The target is a MerR-type helix-turn-helix domain protein from Bacillales, a member of a family of DNA-binding transcription regulators. Its binding site is a largely helical surface where hydrophobic side chains lie beside charged ones and exposed backbone.

Target sequence: MKINDVSKLTGLPISTLRFYERKNLIPDTFVTRDANNYRIYSEEVVEFLNDVKALLSVDFSIEELSLLVNQELNLSYEVKKKIVEQKIQEIEEVQKRLKKSKQFLYAVLEGKANFQTKC

Starting design, a 93-residue minibinder: SKTLSPEARQRLADIAAILEGPDSPGRAKSLARFVVDLMLDADDEPDLDNSEEGQVEHIYAAYLNFGGGDMPEDKAKALMREMVRIARADLAQ

Predicted complex (target, then binder):
Amino acid sequence: MKINDVSKLTGLPISTLRFYERKNLIPDTFVTRDANNYRIYSEEVVEFLNDVKALLSVDFSIEELSLLVNQELNLSYEVKKKIVEQKIQEIEEVQKRLKKSKQFLYAVLEGKANFQTKC
Amino acid sequence: SKTLSPEARQRLADIAAILEGPDSPGRAKSLARFVVDLMLDADDEPDLDNSEEGQVEHIYAAYLNFGGGDMPEDKAKALMREMVRIARADLAQ
Repeated sequence: MKINDVSKLTGLPISTLRFYERKNLIPDTFVTRDANNYRIYSEEVVEFLNDVKALLSVDFSIEELSLLVNQELNLSYEVKKKIVEQKIQEIEEVQKRLKKSKQFLYAVLEGKANFQTKC
Repeated sequence: SKTLSPEARQRLADIAAILEGPDSPGRAKSLARFVVDLMLDADDEPDLDNSEEGQVEHIYAAYLNFGGGDMPEDKAKALMREMVRIARADLAQ
């Protein structure tokens, strides 16, 4: 299928798909070329792009995802593992801040703290 | 080859960080990069609407697809218009 078909099936705008192409986010295993050298995508690219969206939702950058999926870079398992471990640590820091905020709000409800407004 | 100045890139990164918030540095990096590539490659993408309003719409669609922040659409698009204008002014120099 061509890029317009991929856009319809994924709901991704063509501008976003062009950006993914430029960043080498779409593995060559999903791509062939027609007689005019236009990219032809396999049906499996739709599920792959849905997986990309899920990873973006946990704040992977496009650059990080490109490193993880680009088979031509031959990145070692240990390099990819470090990328994932760093992301897990970033998520844990957000969770810690949310937990502290929730504990403060419970203290307000119990009358043990109050709001101190900052401008 | 054309490029954006380091100063323009930093201003775009700062606005992207405002759009995505302090807890989403990955999205902020992706959004800033999207804007840079959109503006530098506009002449090579004649199928896209490359007017100022068209470029704002492309950026807003990418913002939503990267997960989206909590910013109301009109406020987010105002910041994205600023990003477009910064990049255009830099490229005109």

On the target, Phe19, Tyr20, Leu56 and Ile62 supply nonpolar surface, Arg18, Arg22 and Lys23 form a basic patch, and a loop runs from Asp59 to Ser61. The binder meets them with helices 2 and 3 and neighbouring loops. Every structure and effect on binding described here is computed, not measured.

## Candidate 1: Arg27Glu

Arg27Glu is predicted to weaken binding greatly. In helix 2, the binder's Arg27 hydrogen-bonds to the backbone of target Ser57 and uses its own backbone to bond to target Asp59. With glutamate, the binder cannot be placed reliably. Glutamate cannot donate a hydrogen bond as arginine does, and Asp59 may repel it. The starting sequence remains the working design, on which the next mutations are made.

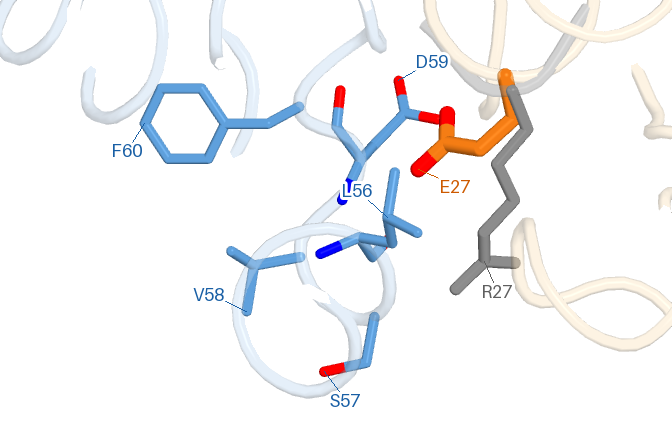
Arg27Glu is overlaid on the earlier pose near target Ser57 and Asp59, with the old side chain gray, the new one orange and target residues blue. Throughout, dashed lines are the polar contacts of just the one model drawn; only those that persist from model to model count as bonds in the text.

## Candidate 2: Asn65His + Phe66Arg

Asn65His + Phe66Arg ranks far worse and is dropped. On binder helix 3, Asn65 rests against target Leu12, and Phe66 against target Phe19 and Ile62. The variant has no dependable predicted placement. Burying a charge among hydrophobic residues is a plausible cost, though the histidine may contribute too.

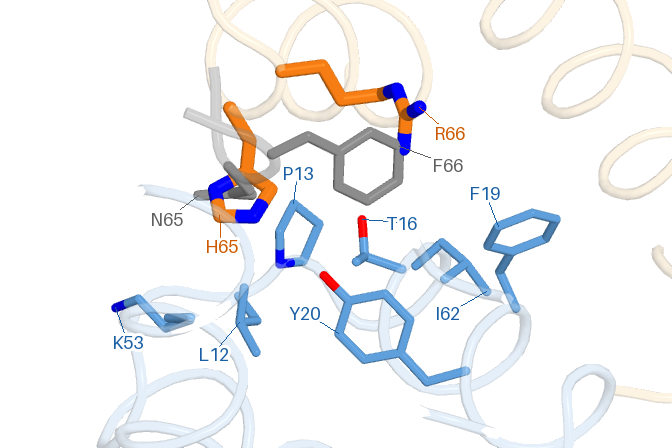
Asn65His + Phe66Arg is shown near target Leu12, Phe19, Tyr20 and Ile62.

## Candidate 3: Arg33Asp

With Arg33Asp, predicted affinity is much higher. Either side chain at this helix 2 position contacts target Phe19, but arginine puts a positive charge close to target Lys23. Aspartate probably relieves that repulsion, apparently outweighing its own proximity to target Glu63. Binder Asp37 also gains a salt bridge with target Arg22, and binder Lys29 now meets target Ser61. Arg33Asp enters the working design.

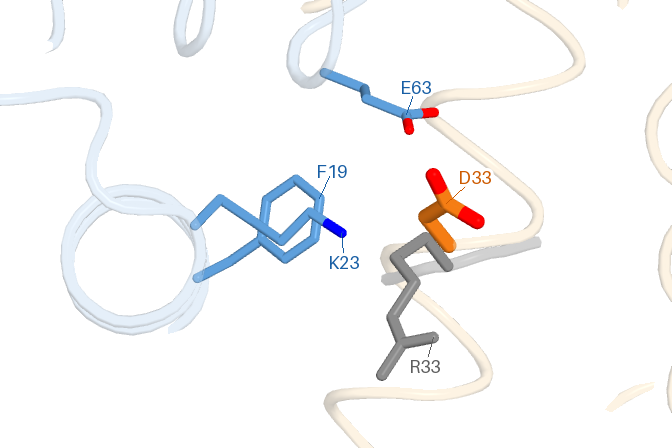
Arg33Asp is shown with target Phe19, Lys23 and Glu63.

## Candidate 4: Leu64Gln

Leu64Gln ranks about the same and is not kept. Position 64 lies on binder helix 3, where neither side chain makes lasting contact with the target. The salt bridge from binder Asp41 to target Arg22 disappears at no evident cost.

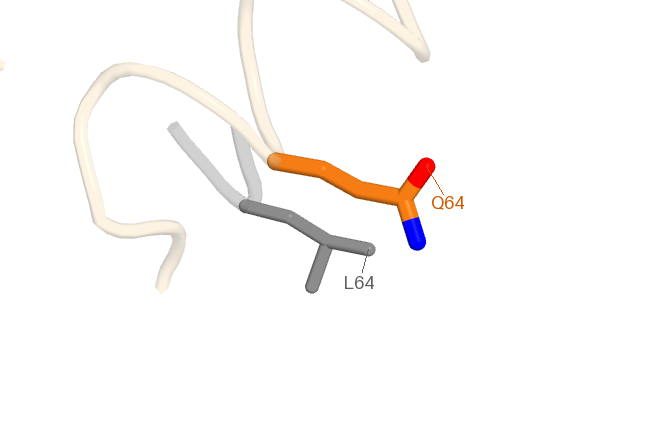
Leu64Gln is shown with no target residue close enough to draw.

## Candidate 5: Leu64Lys

Leu64Lys leaves predicted affinity essentially unchanged. Like leucine, lysine does not engage the target, which may explain why the added charge is tolerated. Binder Leu48 loses its contact with target Ser15. The working design keeps Leu64.

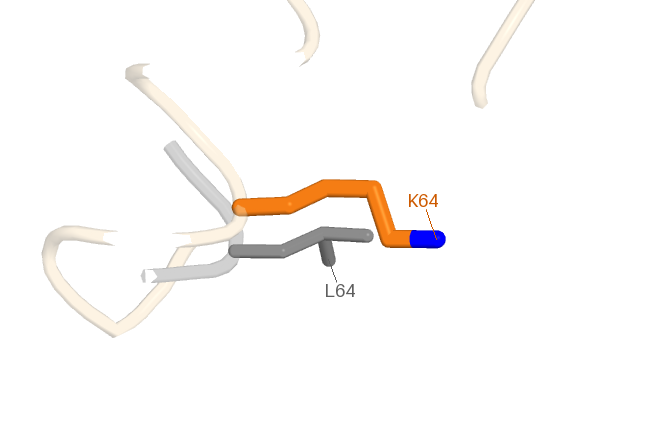
Leu64Lys is shown without target residues, none being nearby.

## Candidate 6: Asp23Thr + Leu64Phe

The predicted effect of Asp23Thr + Leu64Phe is negative, and neither mutation is kept. The binder's loop residue 23 exchanges a salt bridge with target Arg97 for packing against target Val94, while position 64 still has no stable partner. The visible change is at 23, but the penalty cannot be assigned to either mutation alone.

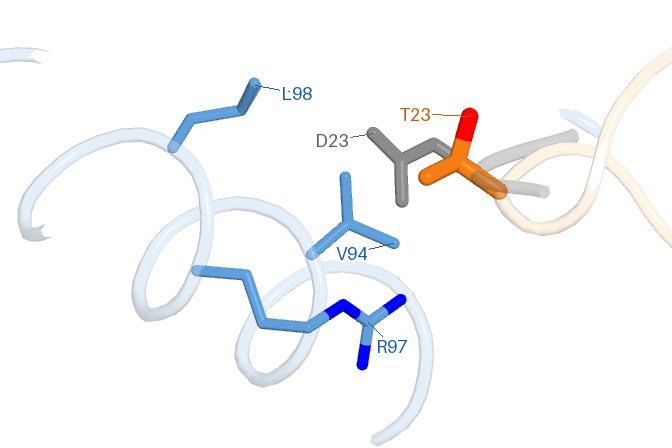
Asp23Thr is shown beside target Val94, Arg97 and Leu98.

## Candidate 7: Arg27Gln + His58Asn

Arg27Gln + His58Asn ranks far worse than the working design. Binder Gln27 keeps the backbone bond to target Asp59, lies against that residue and hydrogen-bonds to the backbone of target Leu56. On binder helix 3, Asn58 replaces histidine's packing against target Ser15 with a hydrogen bond. Binder Glu45 loses its salt bridge to target Arg22. New hydrogen bonds need not repay the cost of taking polar groups out of water, but these contacts do not clearly explain so large a drop.

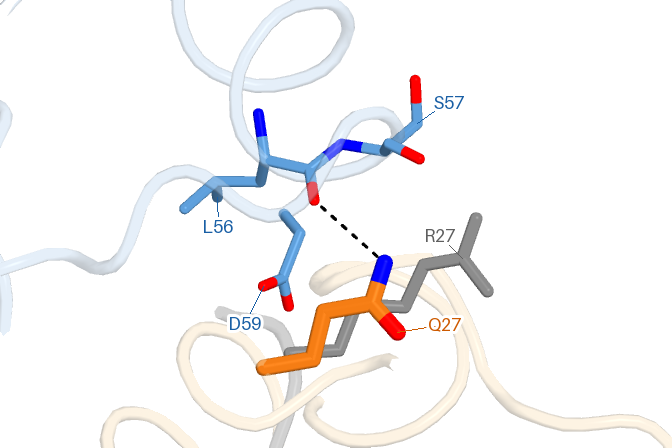
Arg27Gln is shown with target Leu56, Ser57 and Asp59.

## Candidate 8: Asp41Asn + Asn65Ser

Asp41Asn + Asn65Ser is predicted to strengthen binding. On binder helix 2, Asn41 still lies against target Arg22, without the salt bridge. Binder Asn65 touches target Leu12 and hydrogen-bonds to target Tyr20, whereas the smaller serine only grazes the surface.

Elsewhere, binder Ala61 settles against target Pro13, and binder Asp47 takes over from Glu45 as the partner of target Arg18. A small change in how the binder sits may underlie the gain, though neither mutation can be credited alone. Both join the working design.

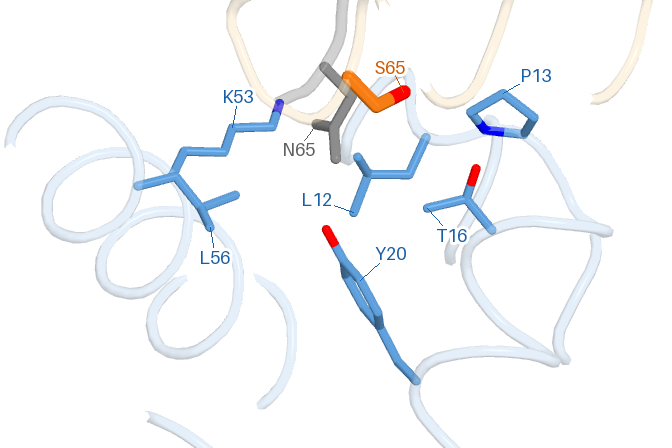
Asn65Ser is shown among target Leu12, Pro13, Thr16, Tyr20 and Leu56.

## Candidate 9: Ser30Thr

Predicted affinity is much lower with Ser30Thr, so serine stays. Both residues, on binder helix 2, touch target Ile62 and hydrogen-bond to its backbone. However, binder Phe66 loses target Ile62 and gains target Thr16, while binder His58 leaves target Ser15. The extra methyl group may crowd a tight spot and disturb the seating of helix 3.

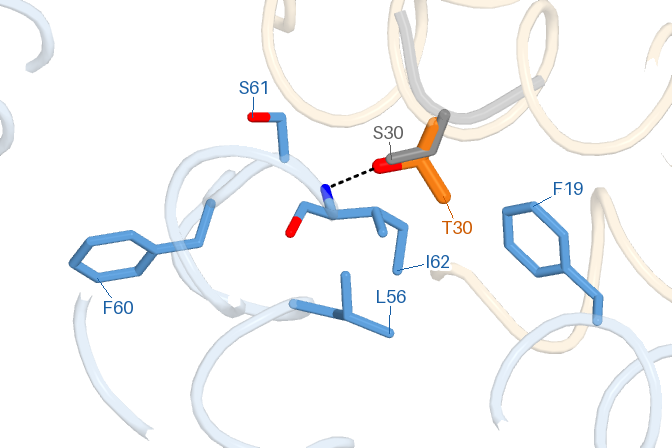
Ser30Thr is shown near target Phe19, Phe60, Ser61 and Ile62.

## Candidate 10: Gly26Tyr

Gly26Tyr has a strongly negative predicted effect and is set aside. This helix 2 position keeps its backbone bond to target Asp59, and tyrosine adds packing against target Asp59 and Ser61. Yet binder Lys29 loses target Ser61 and Glu63, and binder Ser30 loses its hydrogen bond to target Ile62. Glycine probably allows a close approach to the target loop that a bulky ring prevents.

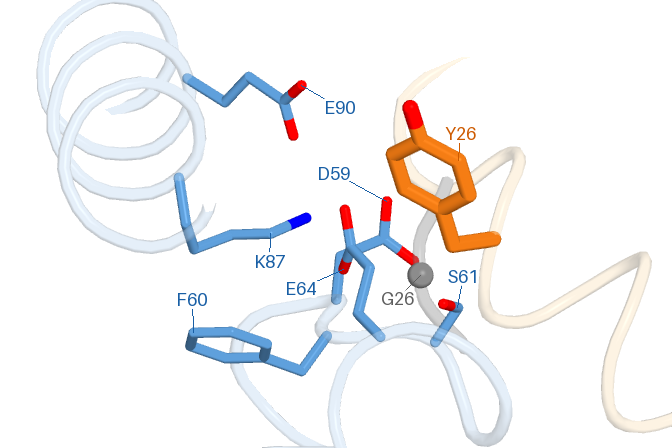
Gly26Tyr is shown beside target Asp59, Phe60 and Ser61.

## Candidate 11: Phe66Tyr

Phe66Tyr ranks worse. In the working design, Phe66 nestles against target Phe19, Tyr20 and Ile62, whereas tyrosine contacts target Leu56 instead. Its hydroxyl may suit the original hydrophobic niche poorly, and the lost packing is the likely cost. Phenylalanine stays.

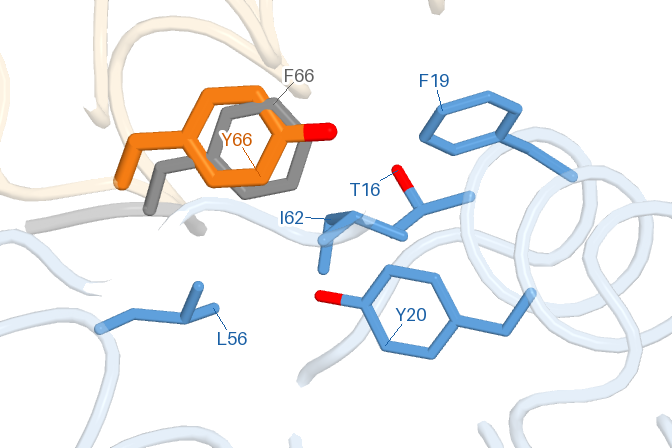
Phe66Tyr is shown with target Phe19, Tyr20, Leu56 and Ile62.

## Candidate 12: Gly26Thr + Phe34Lys

Gly26Thr + Phe34Lys is predicted to weaken binding sharply and is discarded. On binder helix 2, Gly26 bonds to target Asp59, and Phe34 covers target Ser15 and Phe19. No trustworthy arrangement emerges for the variant complex. Added bulk at 26, a charge replacing the ring at 34, or both could be responsible.

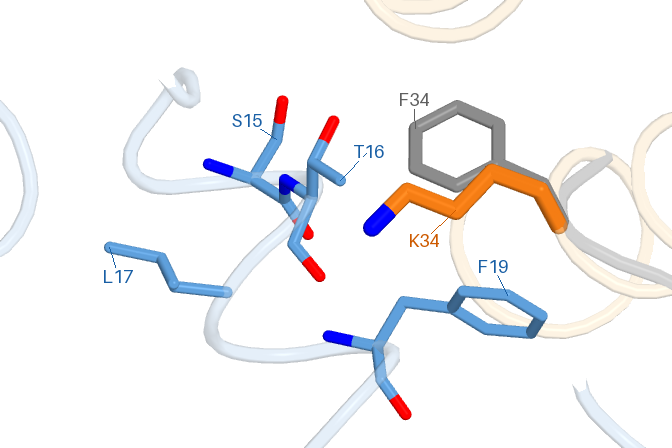
Phe34Lys is overlaid on the earlier pose near target Ser15, Thr16 and Phe19.

## Candidate 13: Glu45Gln + Ala62Tyr

Glu45Gln + Ala62Tyr lowers predicted affinity, leaving the working design unchanged. Binder loop residue 45 trades its salt bridge with target Arg22 for a hydrogen bond and packing with target Arg18. On binder helix 3, Ala62 only brushes target Thr16, while tyrosine presses against target Thr16 and Phe19. Binder Phe66 loses target Phe19 and Ile62, and binder His58 loses target Ser15. The new ring may compete with Phe66 for space, although the lost charge could also matter.

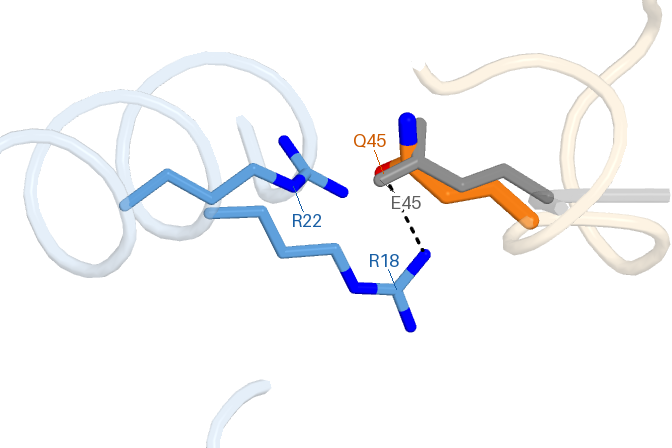
Glu45Gln is shown with target Arg18 and Arg22.

## Candidate 14: Phe34Trp + Asp47Glu

Phe34Trp + Asp47Glu ranks far worse and is not carried forward. Binder Trp34 keeps target Phe19 but loses target Ser15, and binder Glu45 replaces loop residue 47 in the salt bridge to target Arg18. Binder His58 and Phe66 part from target Ser15 and Phe19, respectively. The larger ring may crowd its neighbours, but its effect is not isolated.

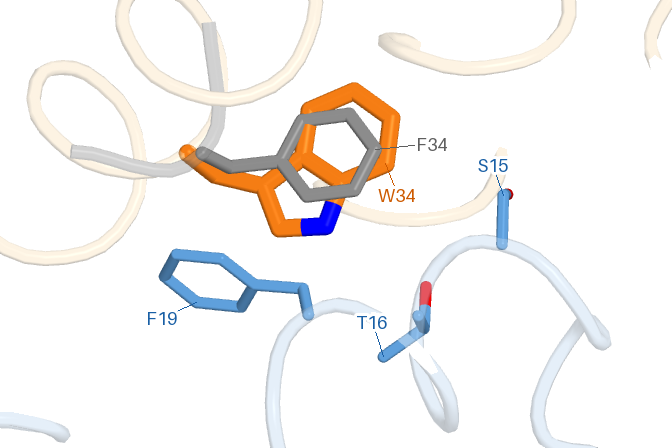
Phe34Trp is shown beside target Ser15, Thr16 and Phe19.

## Candidate 15: Asp23Phe + Asp47Phe

The predicted effect of Asp23Phe + Asp47Phe is roughly neutral, and the working design stands. The aspartates' salt bridges to target Arg97 and Arg18 vanish. Binder Phe23 lies against target Val94, while Phe47 finds no lasting partner. In possible compensation, the backbone of binder Pro22 bonds to target Arg97, and binder Glu45 pairs with target Arg18. Neither aspartate appears indispensable.

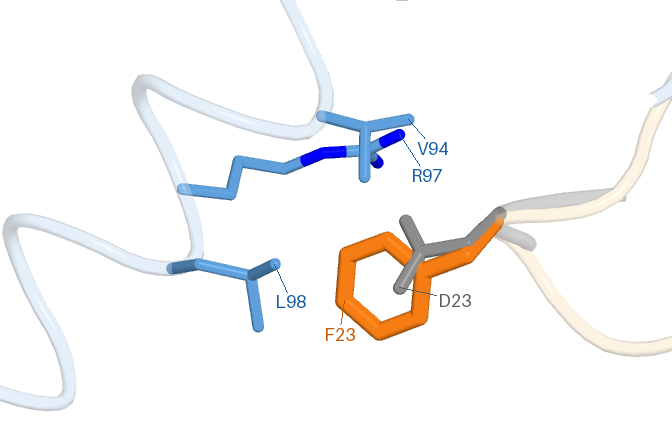
Asp23Phe is shown near target Val94, Arg97 and Leu98.

## Candidate 16: Phe66Thr

Phe66Thr is predicted to weaken binding and is not kept. Like tyrosine at this position, threonine contacts target Leu56 in place of Phe19, Tyr20 and Ile62. A larger and a smaller replacement thus lose the same packing, suggesting that phenylalanine's shape and nonpolar character fit this niche.

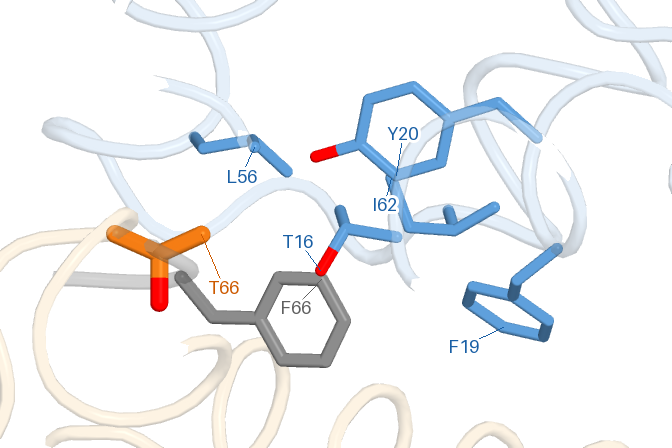
Phe66Thr is shown with target Phe19, Tyr20, Leu56 and Ile62.

## The final design

The best-ranked design is candidate 8, carrying Arg33Asp + Asp41Asn + Asn65Ser. It ranks far better than the start, and its interface is predicted with confidence.

Final sequence: SKTLSPEARQRLADIAAILEGPDSPGRAKSLADFVVDLMLNADDEPDLDNSEEGQVEHIYAAYLSFGGGDMPEDKAKALMREMVRIARADLAQ

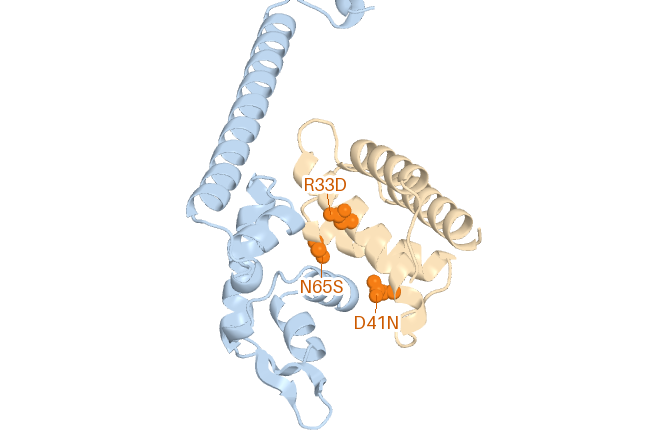
The final complex is shown with the target pale blue, the binder pale orange, and the Arg33Asp, Asp41Asn and Asn65Ser side chains as orange spheres.

## What this target wants from a binder

The predictions favor a closely fitted hydrophobic centre, with binder Phe34 on target Ser15 and Phe19, and binder Phe66 on target Phe19, Tyr20 and Ile62. Along the target's Asp59 to Ile62 stretch, they favor small binder residues, Gly26 and Ser30, that make hydrogen bonds at close range. Binder Arg27 is preferred over an acid. The evidence for keeping binder Phe34, His58 and Ala62 comes only from paired mutations.

Facing the target's basic patch, the predictions favor aspartate over arginine at binder position 33, with Asp37 and Glu45 pairing with target Arg22 and a loop acid available for target Arg18. Binder Asn41 and Ser65 are favored together, and position 64 tolerates polar replacements. The changes to avoid are added bulk beside the target loop, polar or charged groups in the hydrophobic centre, and larger rings that displace existing packing.